# Replacements in a minibinder against a Planctomycetota cupin

The target was a cupin from Planctomycetota: MADPHPLPNPVIDARPLGAALATAKTTVLAKTTAFEIIRLVVPAGKTIPEHQAKGDITVHCLEGCVDFMVGTITRRLEAGLLLSVPQGERHAVHGIDDASLILPRFCGRHDKRETAARMIHHDHPNPVPVLQGQAA

The starting minibinder was: MSEEERKELIRLAKEMKKVLEAKANDPEPNGMSEADYDQIWIFIQEVGDGKPVEAILRTEEERQEMLRKLRYYLEQN

Folding the sequences together gives this model.
């Protein structure tokens, strides 16, 4: 996968990888201060262990098959299926077949709102805009 | 990749496994990005399966980048 420099409105090829899946690795397709979009690659038999969602995520299976675990419930994602995970929910992914998925992760409204509320309660009313973004 | 670097990669993968297991409740352990978390966990498992590093990370660039990532994140611990 390329490690692209962000351009305004880049067209991202998010189609299934097909034969290239066997050698593919998880990559960041796009990143801004508000969200990032990840192509997740999970080989059959491998697991991304349970962890918390840093922001709301959606998970869209493009090819192959995974079991996606949220709390105590397992949901099977085959090509074409998607689900969402709210920020803070614990989740894990287990590859059933070699799979790739598109995973947008959004900067949590809670994180931004919590920071703003902290400033309102404890600081002067002098907002400091923060310009972010930059993909590596 | 030198033999010493290959041994270091394997050692750091095992150390990182312990760190990440201890931080299972941290949504951003050691400041790790989502993509790096996924890549590192897949690498940890493949090392644990006994695969040679060169079979897991096929190019020198991939091998050096994983070494850099593991060194970086373990320094944040």
């Amino acid at each position: 996968m390329a490690d692209p420099h962000p351009l305004p409105n880049p067209v991202i090829d998010a189609r299934p990888l097909g034969a290239a899946l066997a050698t593919a690795k998880t990559t960041v397709l796009a990143k801004t201060t508000a969200f990032e979009i990840i192509r997740l690659v999970v080989p059959a038999g491998k697991t991304i262990p349970e962890h918390q969602a840093k922001g709301d995520i959606t998970v869209h299976c493009l090819e192959g098959c995974v079991d996606f675990m949220v709390g105590t419930i397992t949901r099977r994602l085959e090509a074409g299926l998607l689900l969402s995970v709210p920020q803070g929910e614990r989740h894990a992914v287990h590859g059933i077949d070699d799979a790739s998925l598109i995973l947008p992760r959004f900067c949590g409204r809670h994180d931004k709102r919590e920071t703003a509320a902290r400033m309102i309660h404890h600081d002067h009313p002098n907002p400091v805009p923060v310009l972010q973004g930059q993909a590596a | 990749m030198s033999e010493e670097e290959r041994k270091e990669l394997i050692r750091l993968a095992k150390e990182m496994k312990k760190v990440l297991e201890a931080k299972a409740n941290d949504p951003e352990p050691n400041g790790m990005s989502e993509a790096d978390y996924d890549q590192i966990w897949i690498f940890i498992q493949e090392v644990g399966d006994g695969k040679p590093v060169e079979a897991i990370l096929r190019t020198e660039e991939e091998r050096q980048e994983m070494l850099r990532k593991l060194r970086y994140y373990l320094e944040q611990n």

Every structure here is a computational estimate, as is every gain, loss or tie in binding; none was measured.

## Y37F+W41Y

In the Y37F+W41Y mutant, predicted recognition of the target was poorer than in its parent, the starting design. On the binder's second helix, F37 still lay against target I48 and H51 and added P49, while Y41 stayed on P49. Losing the hydroxyl at 37 or shrinking the ring at 41 may have mattered, but the contacts did not settle it.

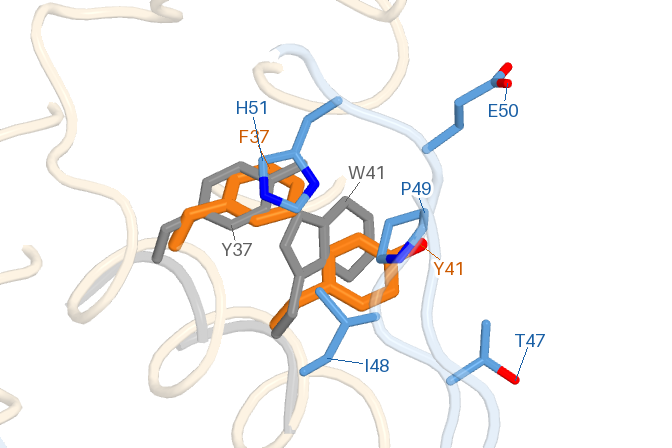
Y37F+W41Y beside target I48, P49 and H51, with old side chains gray, new ones orange and target residues blue. Here and below, any dashes link polar atoms that lie close in one sampled model; the description keeps to bonds found in a majority of the models.

## A24K+A35W

Set against the parent, A24K+A35W was far inferior in predicted binding. The backbone of binder loop residue A24 had hydrogen-bonded to target R90, and A35 in helix 2 had grazed target T26, V28 and I38. The mutant could not be placed reliably, so crowding by tryptophan or repulsion between lysine and R90 remained conjecture.

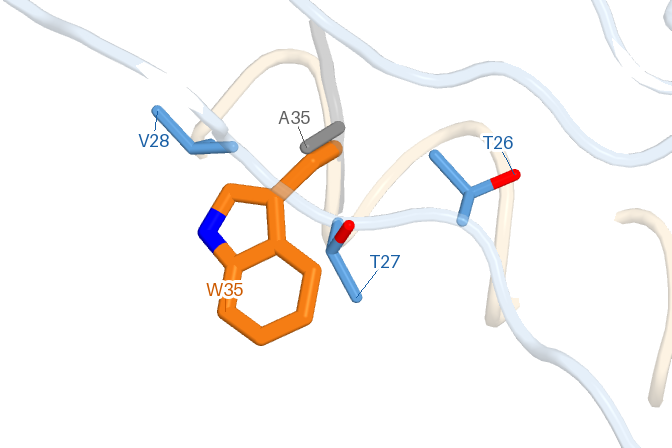
A35W with target T26, T27 and V28.

## P29K

P29K was predicted to enhance affinity and became the parent. Neither side chain at this loop position held a lasting contact with the target. Elsewhere, binder Y37 gained a hydrogen bond to the backbone of target P49, while binder N25 lost its bonds to target Q52 and R90. The benefit was presumably indirect, perhaps from releasing proline's constraint on the loop.

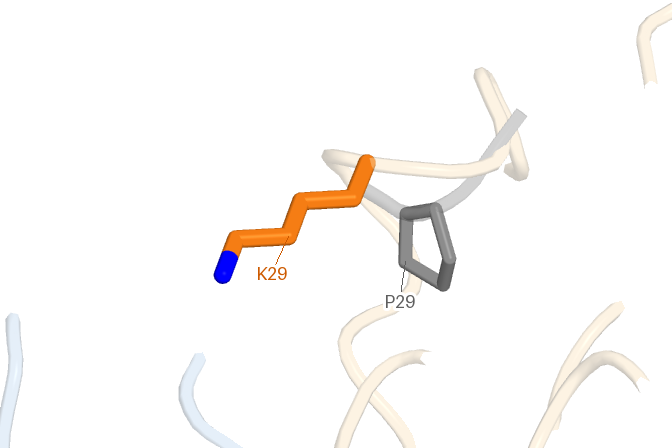
P29K, with no target residue near enough to draw.

## P27L+A35I

With P27L+A35I, the modelled complex seemed about as tightly bound, and the parent was kept. L27 rested on target H51 as proline had, and the larger I35 reached target T26, T27 and V28. The binder shifted, gaining a salt bridge from its E34 to target R105 but losing packing at its E34, D38 and I42, so gains and losses may have cancelled.

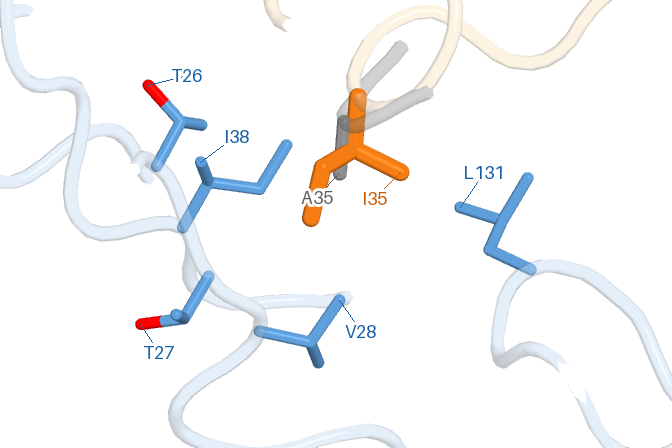
A35I among target T26, T27, V28 and I38.

## N25H+D49N

The N25H+D49N mutant was predicted to recognize the target less well than the parent. In the loop, H25 turned a glancing contact into packing against target E50 and H51, with hydrogen bonds to the E50 and Q52 backbones. In helix 2, however, neutral N49 gave up the salt bridge to target K46, a loss that may have outweighed those gains.

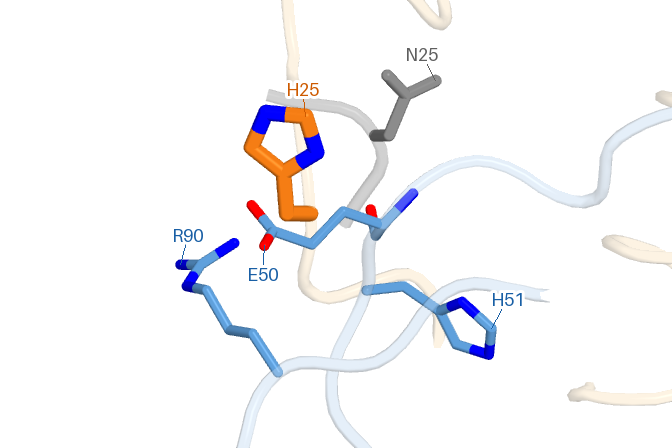
N25H near target E50, H51 and R90, with the old binder laid onto the new pose.

## Y37L+Q45S

Compared with the parent, Y37L+Q45S showed far inferior computed binding. Y37 had covered target I48 and H51 and hydrogen-bonded to the P49 backbone; leucine, lacking both ring and hydroxyl, kept only H51. The short S45 traded glutamine's packing and its bond to the target T47 backbone for a bond to K46. The pose moved, and either replacement could have been responsible.

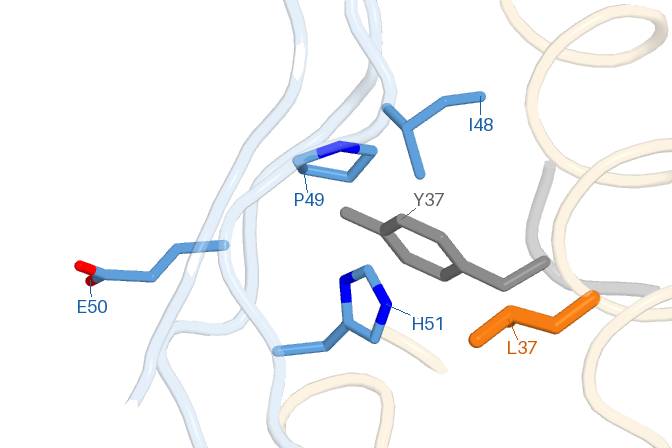
Y37L against target I48, P49, E50 and H51.

## Q76N

Q76N was classed as affinity-preserving in the prediction and was not carried forward. Neither amide at this helix 3 position engaged the target steadily, which probably explained why shortening the side chain mattered so little.

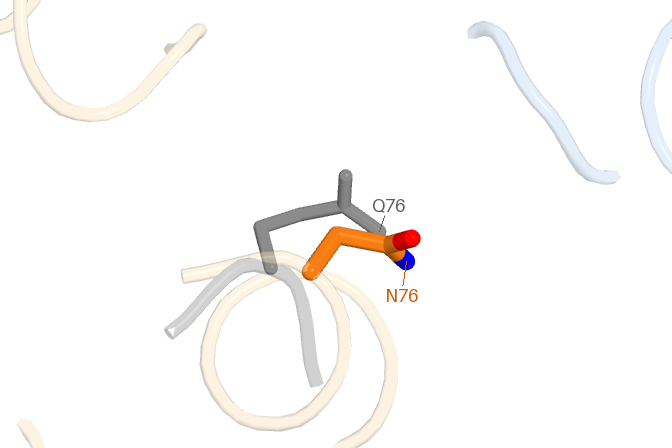
Q76N, with the old binder superposed on the new pose and no target residue close enough to show.

## P27L+N30D

With P27L+N30D, the modelled complex seemed more tightly bound, and both replacements joined P29K in the parent. L27 stayed on target H51 and added a main-chain hydrogen bond with target Q52, plausibly because leucine has the amide hydrogen that proline lacks. Binder N25 and D26 also bonded to Q52. Position 30 had no stable target contact before or after, but P27L had only tied when paired with A35I, so leucine could not take sole credit.

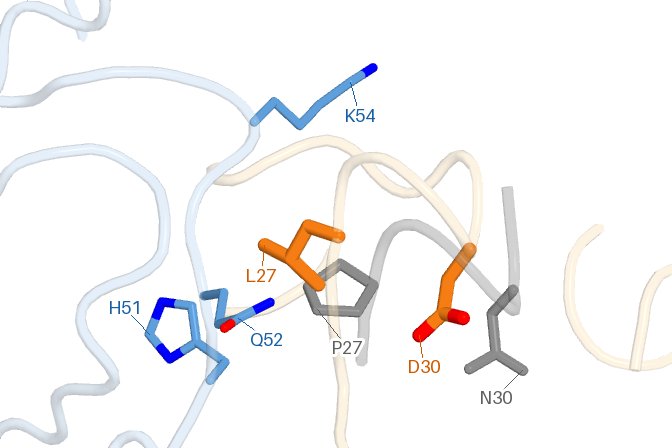
P27L+N30D with target H51, Q52 and K54.

## D49F

In the D49F mutant, predicted recognition was poorer than in the parent. The salt bridge to target K46 disappeared, phenylalanine found no lasting partner, and the binder shifted. Together with the earlier mutant containing D49N, this suggested that the lysine was best met by a negative charge here.

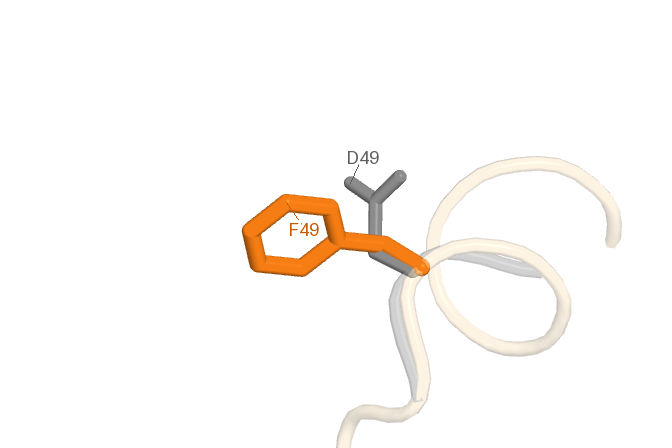
D49F, with the old binder overlaid on the new pose and no target residue within drawing range.

## E28M+R58M

Against the parent, E28M+R58M proved inferior in modelled binding. M58 lay on target T23 just as arginine had, whereas position 28 moved from target K54 to H51. Binder A24 and N25 lost their backbone bonds to target R90 and Q52. Removing an acid beside K54 may have unsettled the loop, although the two replacements were not separated.

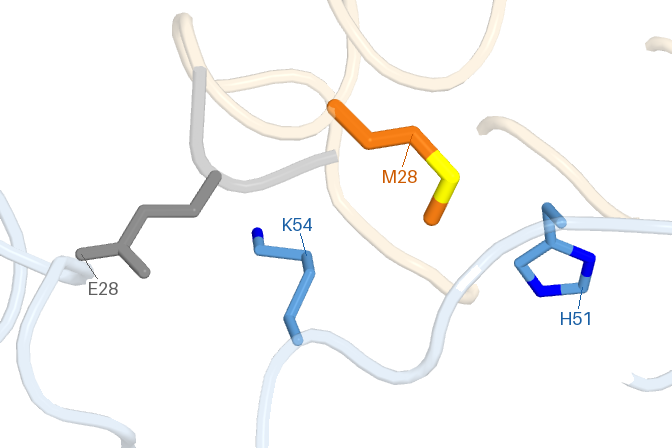
E28M near target H51 and K54, with the old binder laid onto the new pose.

## E34D

E34D was predicted to lower affinity. In helix 2, glutamate had packed against target I38, A53 and R105. The shorter aspartate formed salt bridges with target K54 and R105, but left I38 and A53 and sat near the like charge of target E36. Binder N25 and D26 also lost their bonds to target Q52. Reach apparently mattered as well as charge.

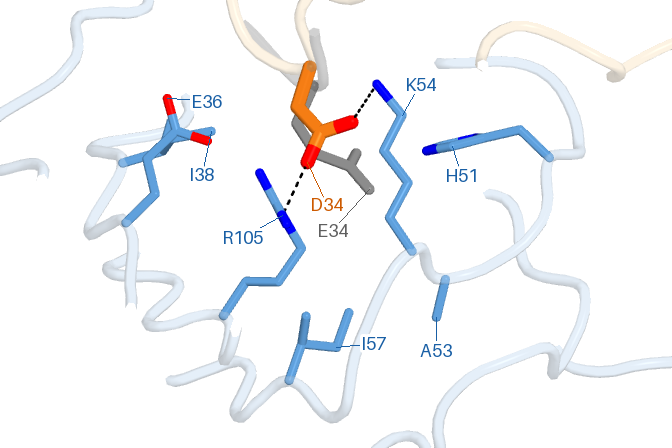
E34D among target E36, I38, A53, K54 and R105.

## L27M+R58M

With L27M+R58M, the computed complex seemed more loosely bound. M58 again preserved the contact with target T23, but M27 lost leucine's hold on target H51 and Q52, and binder N25 and D26 lost their bonds to Q52 too. Flexible methionine may have seated the loop less well than branched leucine, though R58M could have contributed.

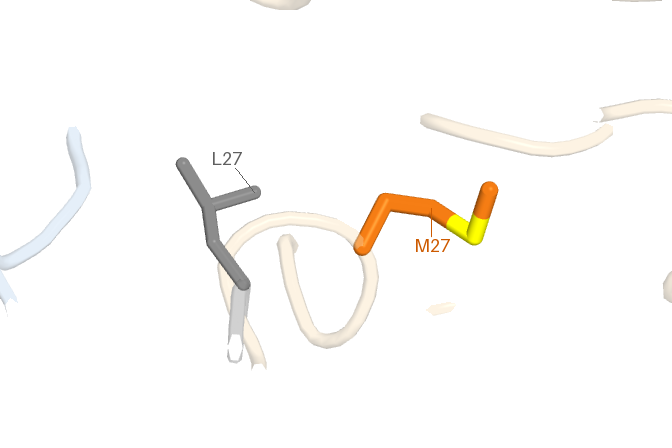
L27M, with the old binder superposed on the new pose and no target residue near enough to draw.

## D26S+E28N

Predicted recognition by D26S+E28N was far poorer than by the parent. S26 lost aspartate's hydrogen bond and packing with target Q52, while N28 left target K54 and only brushed Q52. The pose shifted, and binder N25 and L27 came off target H51. One or both acids probably helped hold the whole loop in register.

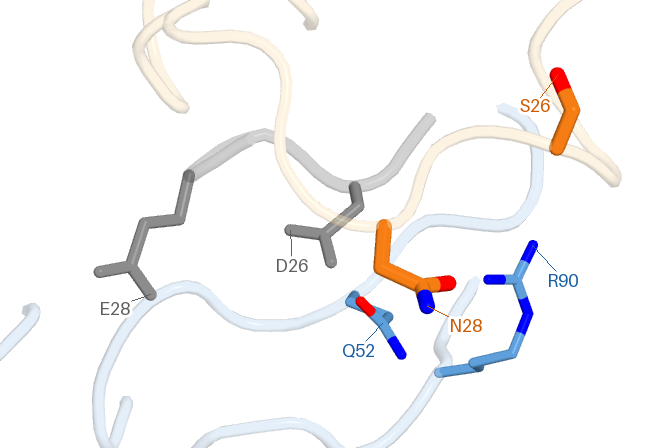
D26S+E28N near target Q52 and R90, with the old binder overlaid on the new pose.

## A35S+E46D

Set beside the parent, A35S+E46D was practically indistinguishable in predicted binding and was not adopted. Serine, like alanine, only skimmed the target around T26, V28 and I38. D46 turned a marginal contact with target K46 into a salt bridge, but binder K51 now lay near that same lysine, and repulsion may have offset the gain.

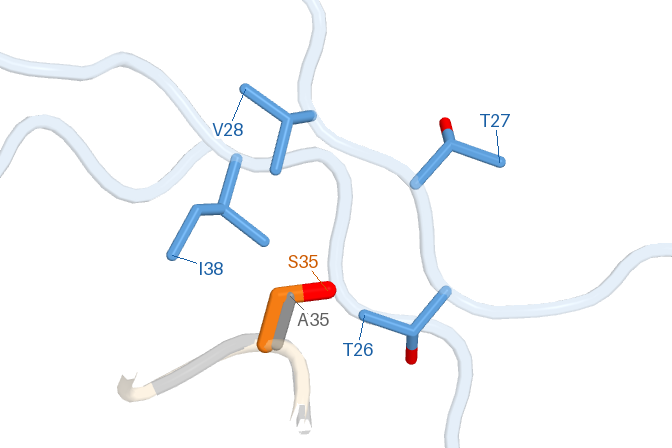
A35S with target T26, T27, V28 and I38.

## A24V

A24V was computed to preserve affinity, and the parent stayed as it was. Both residues hydrogen-bonded to target R90 through the binder's backbone, an interaction that a modestly larger side chain apparently left undisturbed.

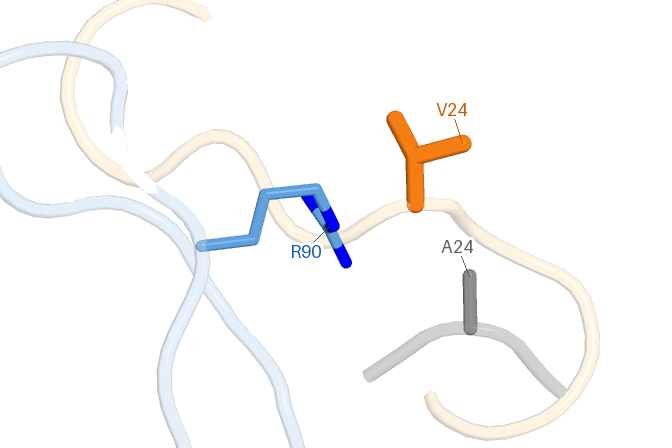
A24V beside target R90.

## A24D+Y37L

With A24D+Y37L, the modelled complex seemed far more loosely bound. Despite its complementary charge, D24 lost the bond to target R90. L37 retained none of tyrosine's packing on target I48, P49 and H51, nor its bonds to the P49 and E50 backbones. This second large drop involving Y37L pointed toward the tyrosine, though neither mutant isolated it.

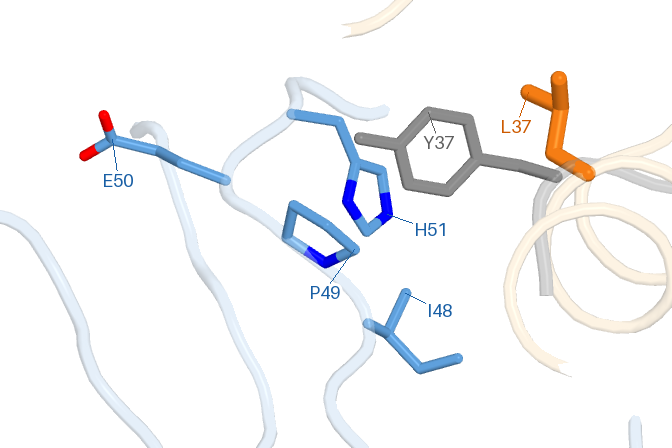
Y37L with target I48, P49, E50 and H51.

## E28D+D38A

In the E28D+D38A mutant, predicted recognition improved over the parent, and both replacements were kept. D28 retained the charge and the contact with target K54, adding packing on A53 and a hydrogen bond to the K54 backbone. In helix 2, A38 still touched target T26 and I48 but gave up L40 and a hydrogen bond to T26. The gain could have come from a closer loop fit, from removing a carboxylate beside hydrophobic residues, or both.

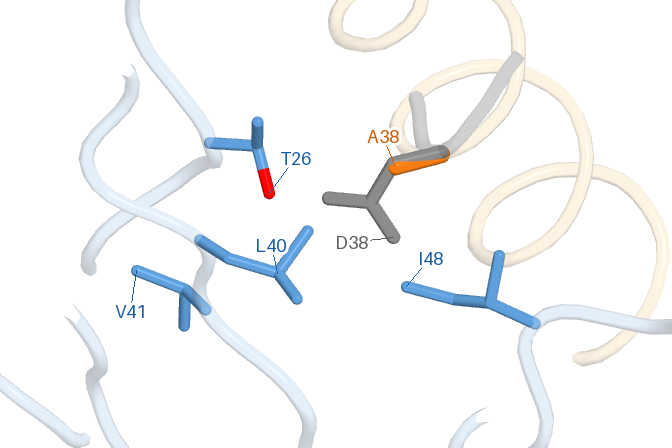
D38A among target T26, L40, V41 and I48.

## R58A

Compared with this new parent, R58A showed essentially equal computed binding and was not retained. Arginine in this loop had leaned on target T23, whereas alanine made no persistent contact, so that interaction seemed to contribute little.

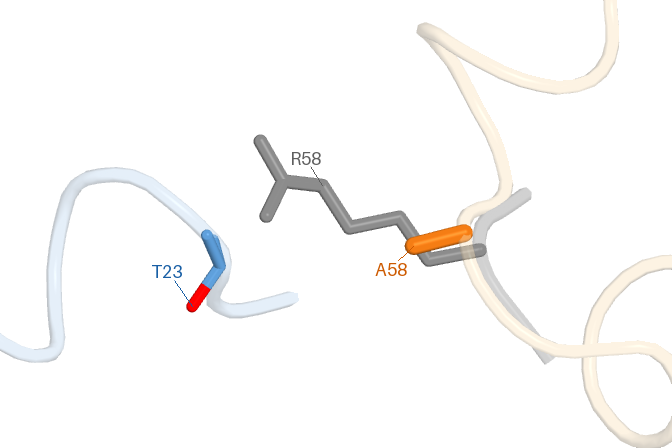
R58A near target T23.

## D26L

D26L came out as affinity-lowering in the prediction. Leucine could not reproduce aspartate's hydrogen bond to target Q52 and only grazed Q52 and R90. Binder A24 and N25 lost their backbone bonds as well, suggesting that the polar side chain had anchored its neighbors.

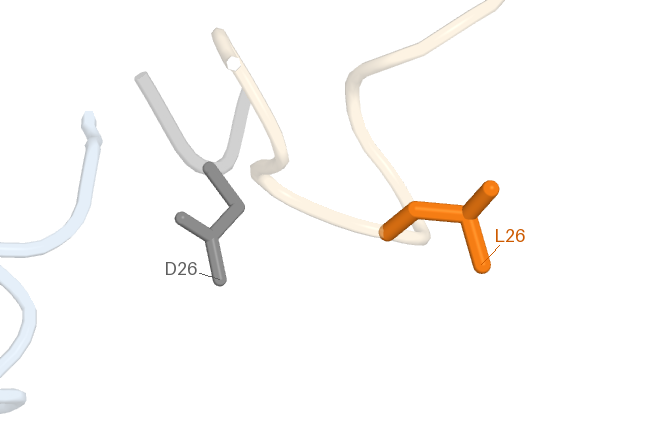
D26L, with the old binder laid onto the new pose and no target residue close enough to show.

## The final design and what the target favors

The best design carried P27L+E28D+P29K+N30D+D38A, and its sequence was: MSEEERKELIRLAKEMKKVLEAKANDLDKDGMSEADYAQIWIFIQEVGDGKPVEAILRTEEERQEMLRKLRYYLEQN

It was predicted to bind far better than the starting design, with a confidently modelled interface.

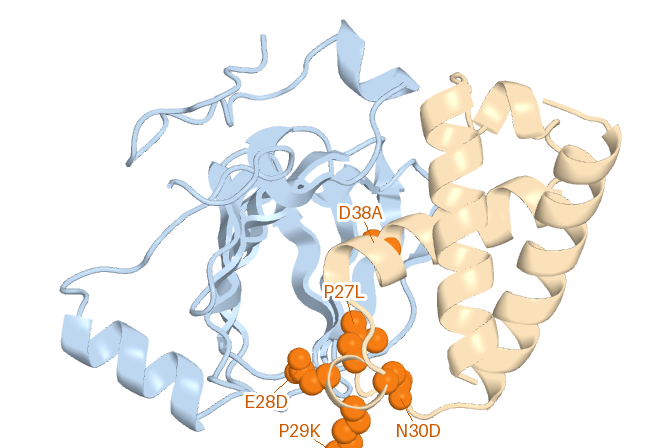
The whole final complex, with the target pale blue, the binder pale orange and side chains that differ from the start as orange spheres.

The predictions favored a binder that followed the target from K46 to K54 with a helix and a loop, often hydrogen-bonding to the target's backbone. In the binder's loop, they favored aspartate at 26 for target Q52, leucine at 27 against H51, and an acid at 28 beside K54, with the backbones of binder residues 25 and 27 paired to Q52. Lysine was preferred to proline at 29, even without a direct contact.

Along helix 2, the preferred residues were glutamate rather than aspartate at 34, tyrosine at 37 for both packing and hydrogen bonding across target I48 to H51, and aspartate at 49 to meet target K46. Binder A38, W41 and Q45 completed that face, although these, like Y37, were only changed in pairs. Binder positions 24, 58 and 76 tolerated valine, alanine and asparagine, respectively.

The predictions argued against removing the acids at binder positions 26 and 49 or shortening E34. On the less certain evidence of double mutants, they also disfavored neutralizing 28, methionine at 27, replacing Y37, placing a charge at 24 and putting tryptophan at 35. New contacts were no guarantee of better predicted binding when they came at the expense of the loop's hold on target Q52 or the salt bridge to target K46.